The target is a MoaD/ThiS family protein from Myxococcia.

Target sequence: MCWQTWRTILKVKASFFGPIKRPWPEQSRQLEVGEGCTVEQLLSGLGYSPQDMRRVAVVRNGKRASLGTGLEEGDDLRFVLLAGGG

Starting nanobody binder, numbered sequentially along the chain: QVQLVESGGGSVQAGGSLRLSCAASGRTDEINAIAWFRQAPGKERENVAVISWFNGNTYYAESVKGRFTISRDNAKNTVYLQMNSLKPEDTAVYYCAALDISRIGSIEASAFDYWGQGTQVTVSS

Modelled complex:
Amino acid sequence: MCWQTWRTILKVKASFFGPIKRPWPEQSRQLEVGEGCTVEQLLSGLGYSPQDMRRVAVVRNGKRASLGTGLEEGDDLRFVLLAGGG
Amino acid sequence: QVQLVESGGGSVQAGGSLRLSCAASGRTDEINAIAWFRQAPGKERENVAVISWFNGNTYYAESVKGRFTISRDNAKNTVYLQMNSLKPEDTAVYYCAALDISRIGSIEASAFDYWGQGTQVTVSS
């Protein structure tokens, strides 16, 4: 988790494709996180276990990214299933 | 809307213990985390502890580590703060607050949208 004081709030869009667990029914939602938060920390904060994360690829701003990627203001994050999810 | 109701406040001698409760109701599916904050007279409101609604991960302010434990009843929408080894400087109004589901990882009071009315804790020397 990225428990921190928020001096700068980053707004990111998260979209989930396929049968991926998430805490809300919408395909996409705008989220707010603090500076220095990574993709992995965002997913952990949404209830993803390490096992869940192994099955997911992230596309950040149109390019494949790692779970360790730091988030930036305006990021468009798309989460898809690995292997056969498309 | 989320409603939060605190209970369990009171007076206790230094070294004693109290357990605070925070009952959440309403749109509890809109909660990402529940936190306890406190405000002593003449001081700014400060974070005490946070618990993630989804994974139970916790945060503690340095001043309370090892003495306070935040927890959630798995069967209820209730969060607890077990306060042990209380000190006079723990005297404050304690507030329960909820972080909206769209916000992740904040411990800052301004990020919390839903607040209880507070419960007084007084620790005498």

All structures and binding effects described here come from prediction rather than measurement.

## Step 1: Positions 106 and 107

What do p.Ser106Ile and p.Ile107Pro do in the binder's CDR3 loop? Together they are expected to reduce affinity. Position 106 trades the target's Trp6 for its Ile9, Glu32 and Val33. Pro107 still touches target Trp3 but loses Gln4 and Thr5, including a backbone hydrogen bond to Gln4. Proline has no backbone NH to donate, which may contribute. The starting design remains the baseline.

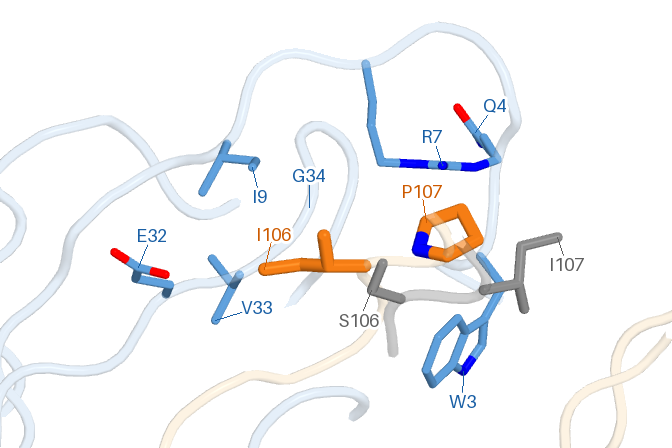
The p.Ser106Ile and p.Ile107Pro swaps, with old side chains gray, new ones orange and target residues blue, including Trp3, Gln4, Ile9 and Glu32. Throughout, dashed lines are the polar contacts of just the one model drawn; the text counts only contacts that most of the models share.

## Step 2: Position 103

How does p.Arg103Leu, also in CDR3, fare? The model finds this variant far less likely to bind and cannot place it reliably. Arg103 lies against the target's Trp6 and forms a salt bridge with its Glu32. Shorter and uncharged, leucine probably suits that acidic neighbor poorly.

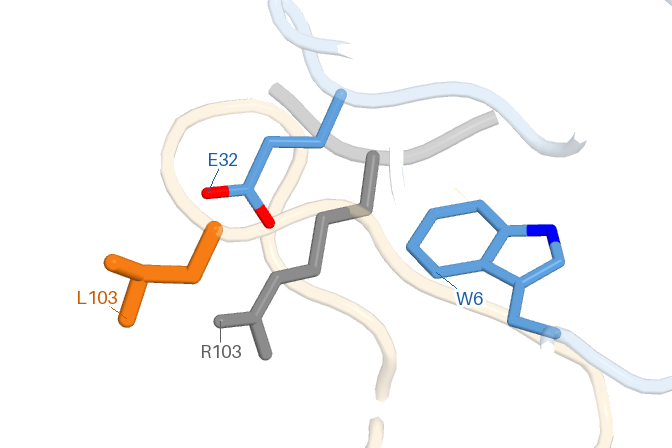
The p.Arg103Leu swap, overlaid on the earlier pose beside target Trp6 and Glu32.

## Step 3: Positions 102 and 106

What follows from p.Ser102His with p.Ser106Thr? The pair is expected to hurt. His102 keeps serine's backbone hydrogen bond to target Glu32 and now rests against that residue, while Thr106 stays on target Trp6. The binder's Ser52 loses target Trp3, but these modest shifts do not clearly explain the result.

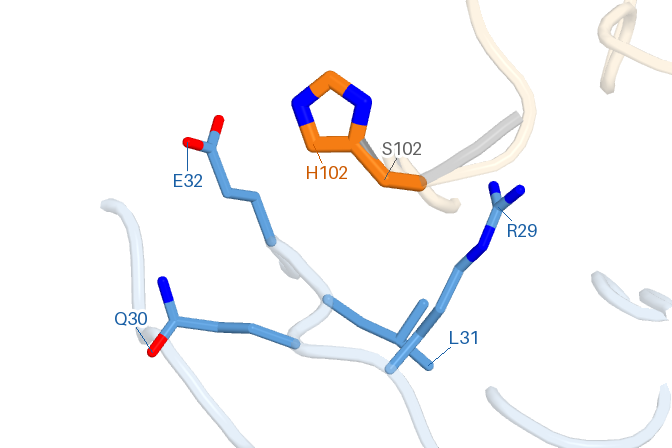
The p.Ser102His swap beside target Arg29, Gln30, Leu31 and Glu32.

## Step 4: Position 106

And p.Ser106Asn alone? Predicted affinity falls. Where serine sits against target Trp6, asparagine only grazes it, along with Gln4 and Ile9. The binder's Arg103 and Ala111 lose Trp6 too, suggesting that the larger polar side chain unsettles the loop around this ring.

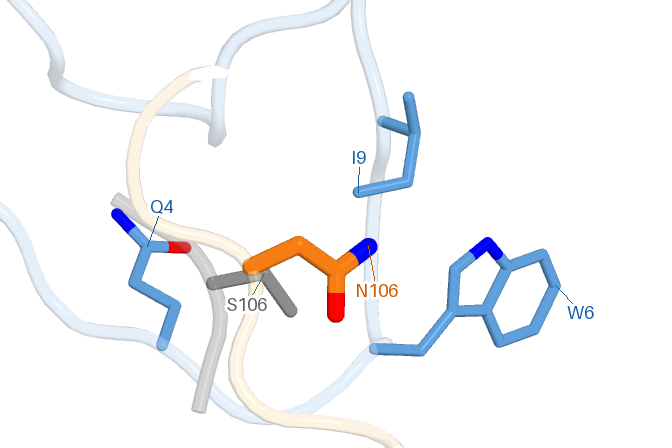
The p.Ser106Asn swap near target Gln4, Trp6 and Ile9.

## Step 5: Positions 106 and 107

What about p.Ser106Gly with p.Ile107Leu? This combination is expected to reduce affinity sharply. Gly106 hardly reaches target Trp6, and Leu107 holds target Trp3 and Gln4 but releases Thr5. Hydrogen bonds from binder Gly105 to target Gln4 and binder Asn32 to target Gly45 also vanish. Added flexibility and altered branching may both loosen the loop.

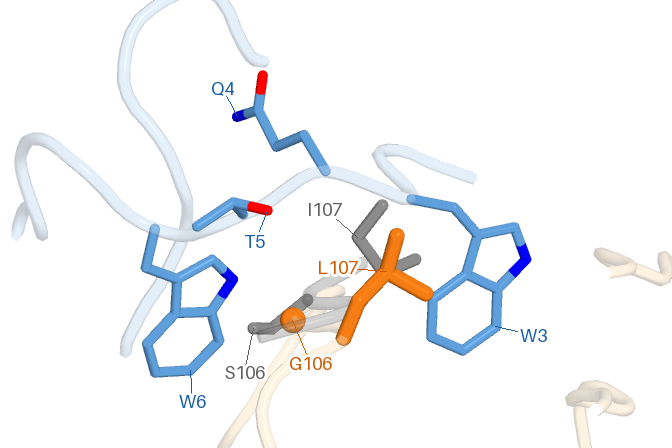
The p.Ser106Gly and p.Ile107Leu swaps beside target Trp3, Gln4, Thr5 and Trp6.

## Step 6: Positions 52 and 102

How do p.Ser52Arg in CDR2 and p.Ser102Thr in CDR3 combine? By the model, binding becomes much less likely. Arg52 extends beyond serine's partner, target Trp3, to Met1 and Gly45. Thr102 keeps the backbone bond to target Glu32 and adds Leu31. Yet the binder's Arg103 and Ser106 lose target Trp6, and its Ile101 loses target Trp24, perhaps because the long arginine displaces the binder.

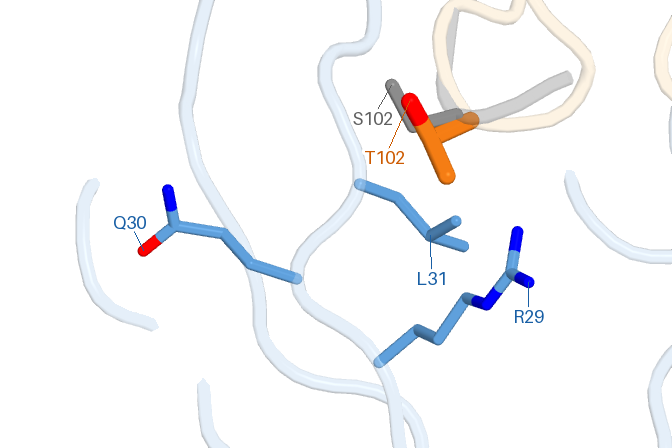
The p.Ser102Thr swap beside target Arg29, Gln30 and Leu31.

## Step 7: Positions 103 and 104

What happens with p.Arg103Asn and p.Ile104Lys? They are expected to hurt badly, and no dependable complex emerges. In the baseline, Ile104 bonds to the backbone of target Glu32 and nestles against Val33 and Leu46. Lysine would bring a charge to that hydrophobic patch, while asparagine removes the one beside Glu32. Either could be costly.

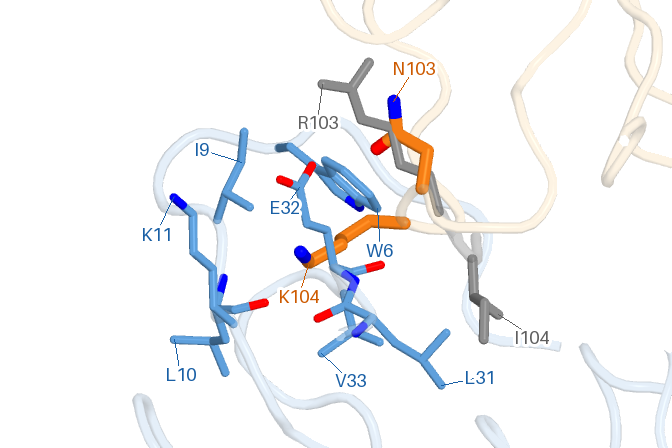
The p.Arg103Asn and p.Ile104Lys swaps, overlaid on the earlier pose near target Trp6, Leu31, Glu32 and Val33.

## Step 8: Positions 52 and 105

Where do p.Ser52Met and p.Gly105Trp lead? Expected affinity drops steeply, and the binder's position becomes uncertain. Ser52 touches target Trp3, and Gly105 lies close enough to target Gln4 for their backbones to hydrogen bond. Both replacements are much larger, so crowding is plausible.

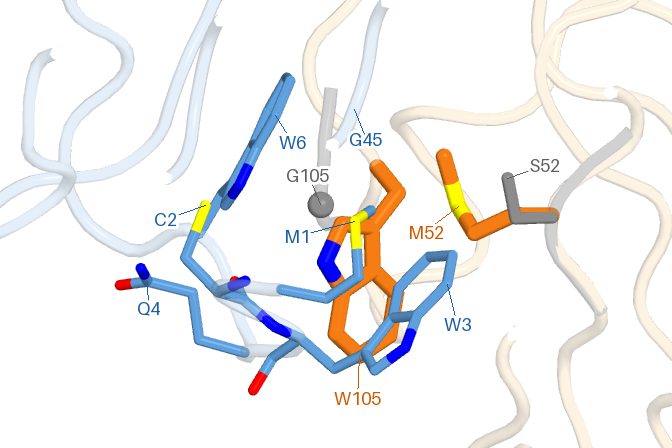
The p.Ser52Met and p.Gly105Trp swaps, overlaid on the earlier pose near target Met1, Trp3, Gln4 and Gly45.

## Step 9: Positions 103 and 106

What if p.Arg103Leu comes with p.Ser106Arg? The variant is far less likely to bind, by the model, with no trustworthy placement. Both original residues touch target Trp6, and Arg103 also pairs with target Glu32. Leu103 alone already carries a large predicted penalty, and an arginine at 106 does not offset it.

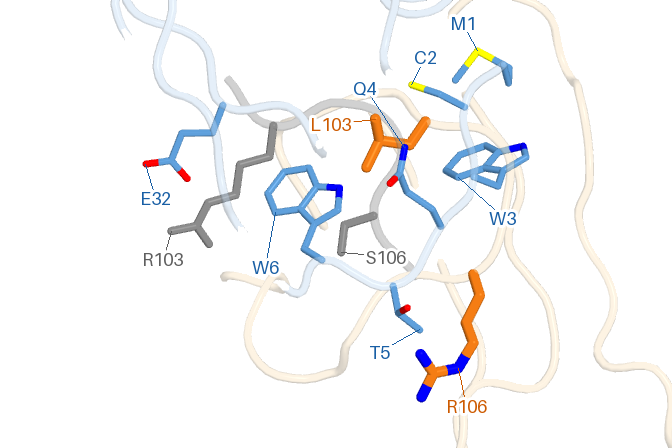
The p.Arg103Leu and p.Ser106Arg swaps, overlaid on the earlier pose near target Trp3, Gln4, Trp6 and Glu32.

## Step 10: Position 52

What does p.Ser52Asp do by itself? It is expected to reduce affinity greatly, leaving the arrangement of the complex in doubt. Aspartate would put a negative charge where serine meets target Trp3, and shielding that charge from water is probably unfavorable.

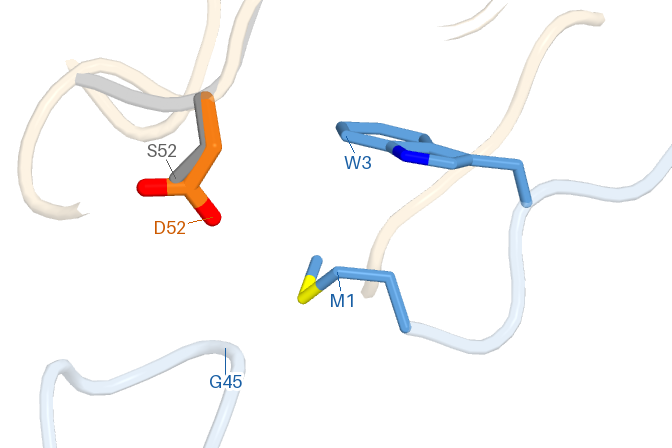
The p.Ser52Asp swap, overlaid on the earlier pose near target Met1, Trp3 and Gly45.

## Step 11: Position 54

How does p.Phe54Gln in CDR2 compare? It is expected to enhance affinity. Phenylalanine touches target Leu46, whereas glutamine meets both Leu46 and Gly45. A flexible polar side chain may fit the end of this target helix better than a rigid ring. This variant becomes the baseline.

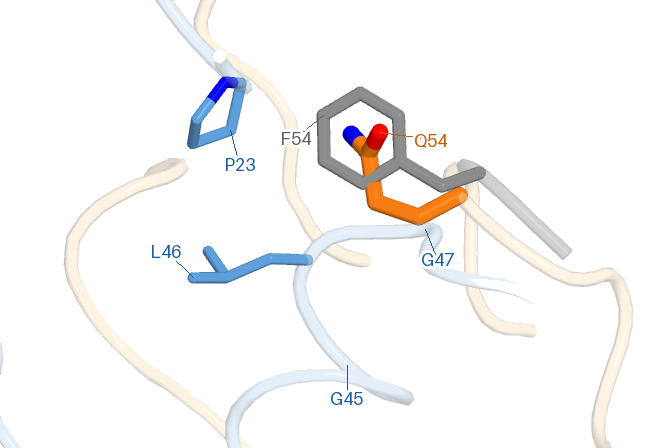
The p.Phe54Gln swap near target Pro23, Gly45, Leu46 and Gly47.

## Step 12: Position 105

What comes of p.Gly105Arg? The swap is expected to hurt considerably. Arg105 preserves the backbone bond to target Gln4 and adds contacts with Met1, Cys2, Trp3 and Gly45. However, binder Gln54 loses target Gly45, and binder Asn55 loses a hydrogen bond to target Ser44. The new side chain seems to intrude where CDR2 meets the target, so extra contacts need not mean a better fit.

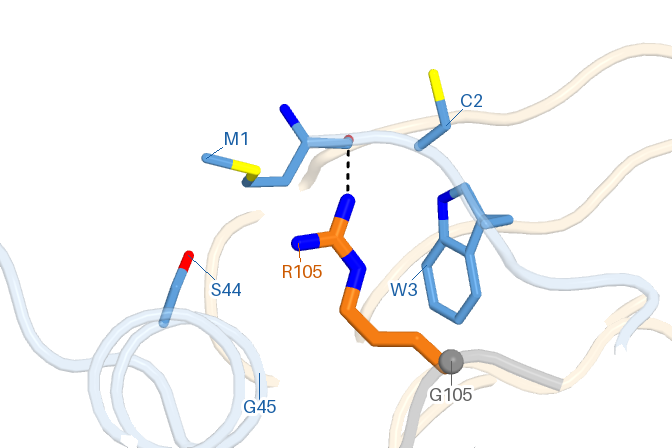
The p.Gly105Arg swap among target Met1, Cys2, Trp3, Ser44 and Gly45.

## Step 13: Positions 102 and 106

What is the effect of p.Ser102Thr with p.Ser106Ala? The model finds binding more likely. Thr102 retains the backbone bond to target Glu32 and adds Leu31, while Ala106 keeps target Trp6, although binder Ala111 loses it. Threonine's extra methyl and alanine's small nonpolar side chain may each suit these hydrophobic partners. Since Thr102 also appears in step 6, Arg52 now looks the likelier cause of that setback. Both swaps join the baseline.

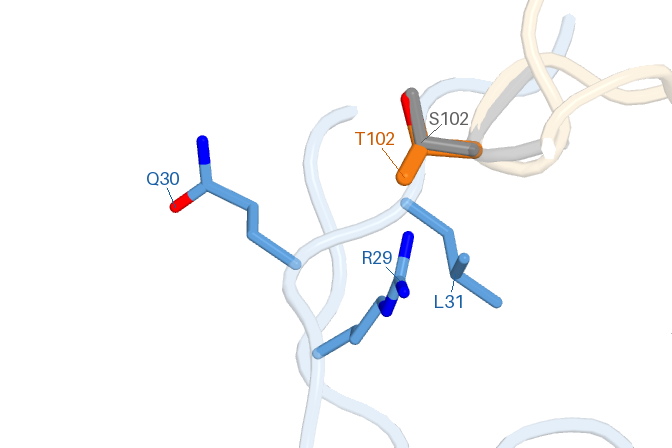
The p.Ser102Thr swap next to target Arg29, Gln30 and Leu31.

## Step 14: Positions 103 and 108

How do p.Arg103Lys and p.Glu108Gly fare in CDR3? They are expected to help. Lys103 still lies against target Trp6 and Glu32, but without the salt bridge. Gly108 gives up glutamate's close contacts with target Thr5 and Trp6, including a hydrogen bond. Binder Ala111 regains target Trp6, while binder Ile101 loses target Trp24. The contacts do not account for the gain, though they suggest the salt bridge itself is dispensable. Both swaps are carried forward.

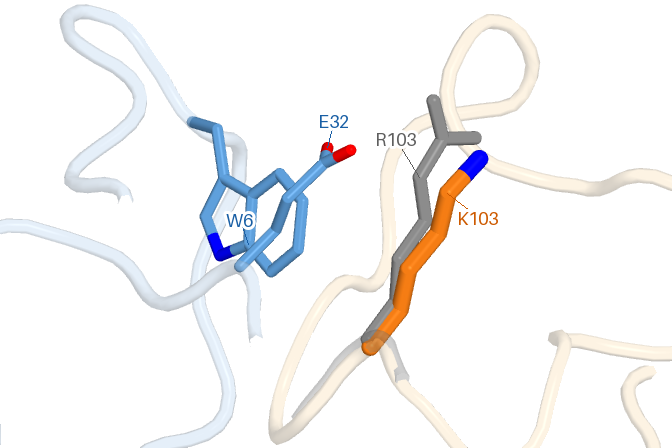
The p.Arg103Lys swap beside target Trp6 and Glu32.

## Step 15: Positions 30 and 107

What about p.Glu30Met in CDR1 with p.Ile107Asp in CDR3? A large loss of affinity is expected, and the model cannot settle on a binding arrangement. Methionine cannot reproduce Glu30's salt bridge with target Arg29. Aspartate would put a charge where Ile107 covers target Trp3, Gln4 and Thr5. Either change could be responsible.

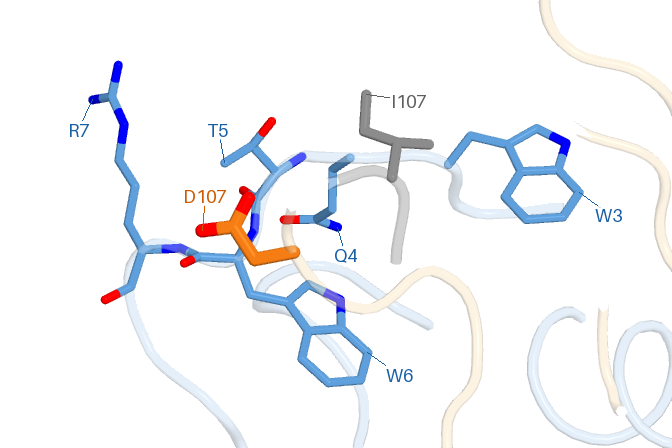
The p.Ile107Asp swap, overlaid on the earlier pose near target Trp3, Gln4, Thr5 and Trp6.

## Step 16: Positions 59 and 102

What results from p.Tyr59Ile in CDR2 with p.Thr102Gly? The design becomes much less likely to bind, by the model. Ile59 still touches target Trp3, and Gly102 keeps the backbone bond to target Glu32 but loses Leu31. The binder's Ser52, Asn55 and Asn57 lose contacts with target Trp3, Ser44 and Met1, respectively. Removing the aromatic ring may unseat CDR2, while glycine may slacken CDR3.

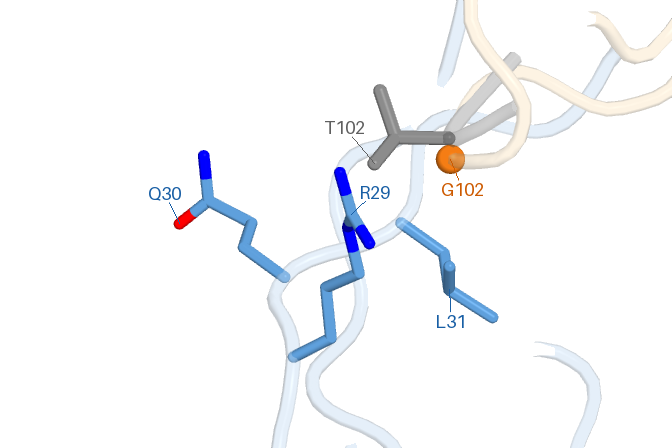
The p.Thr102Gly swap beside target Arg29, Gln30 and Leu31.

## What this target wants

The best design is that of step 14, carrying p.Phe54Gln, p.Ser102Thr, p.Arg103Lys, p.Ser106Ala and p.Glu108Gly. It is expected to bind far better than the starting design, and its interface is predicted with confidence.

Final binder sequence: QVQLVESGGGSVQAGGSLRLSCAASGRTDEINAIAWFRQAPGKERENVAVISWQNGNTYYAESVKGRFTISRDNAKNTVYLQMNSLKPEDTAVYYCAALDITKIGAIGASAFDYWGQGTQVTVSS

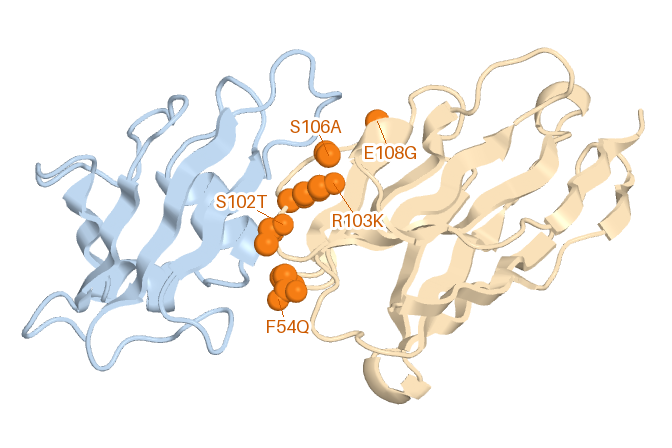
The whole final complex, with the target pale blue, the binder pale orange and side chains that differ from the start as orange spheres.

The predictions favor a CDR3 held by backbone hydrogen bonds, from binder positions 102 and 104 to target Glu32 and from 105 and 107 to target Gln4. The best design has threonine at 102 against target Leu31, and a long, positively charged side chain at 103 beside target Trp6 and Glu32. It keeps hydrophobic isoleucines at 104, against target Val33 and Leu46, and at 107, against target Trp3. Small residues appear to suit the rest: glycine at 105, and alanine or serine at 106. Glycine is tolerated at 108.

In CDR2, the predictions favor glutamine at 54 by target Gly45 and Leu46, and a small, neutral serine at 52 against target Trp3. Binder Tyr59 on that same tryptophan and binder Glu30 opposite target Arg29 seem worth keeping, though neither is tested alone.

The predictions argue against bulk at 52, 105 and 106, negative charge at 52, and an uncharged residue at 103. Less certainly, since the evidence comes from paired swaps, they disfavor charge at 104 or 107, proline at 107, and glycine at 102 or 106.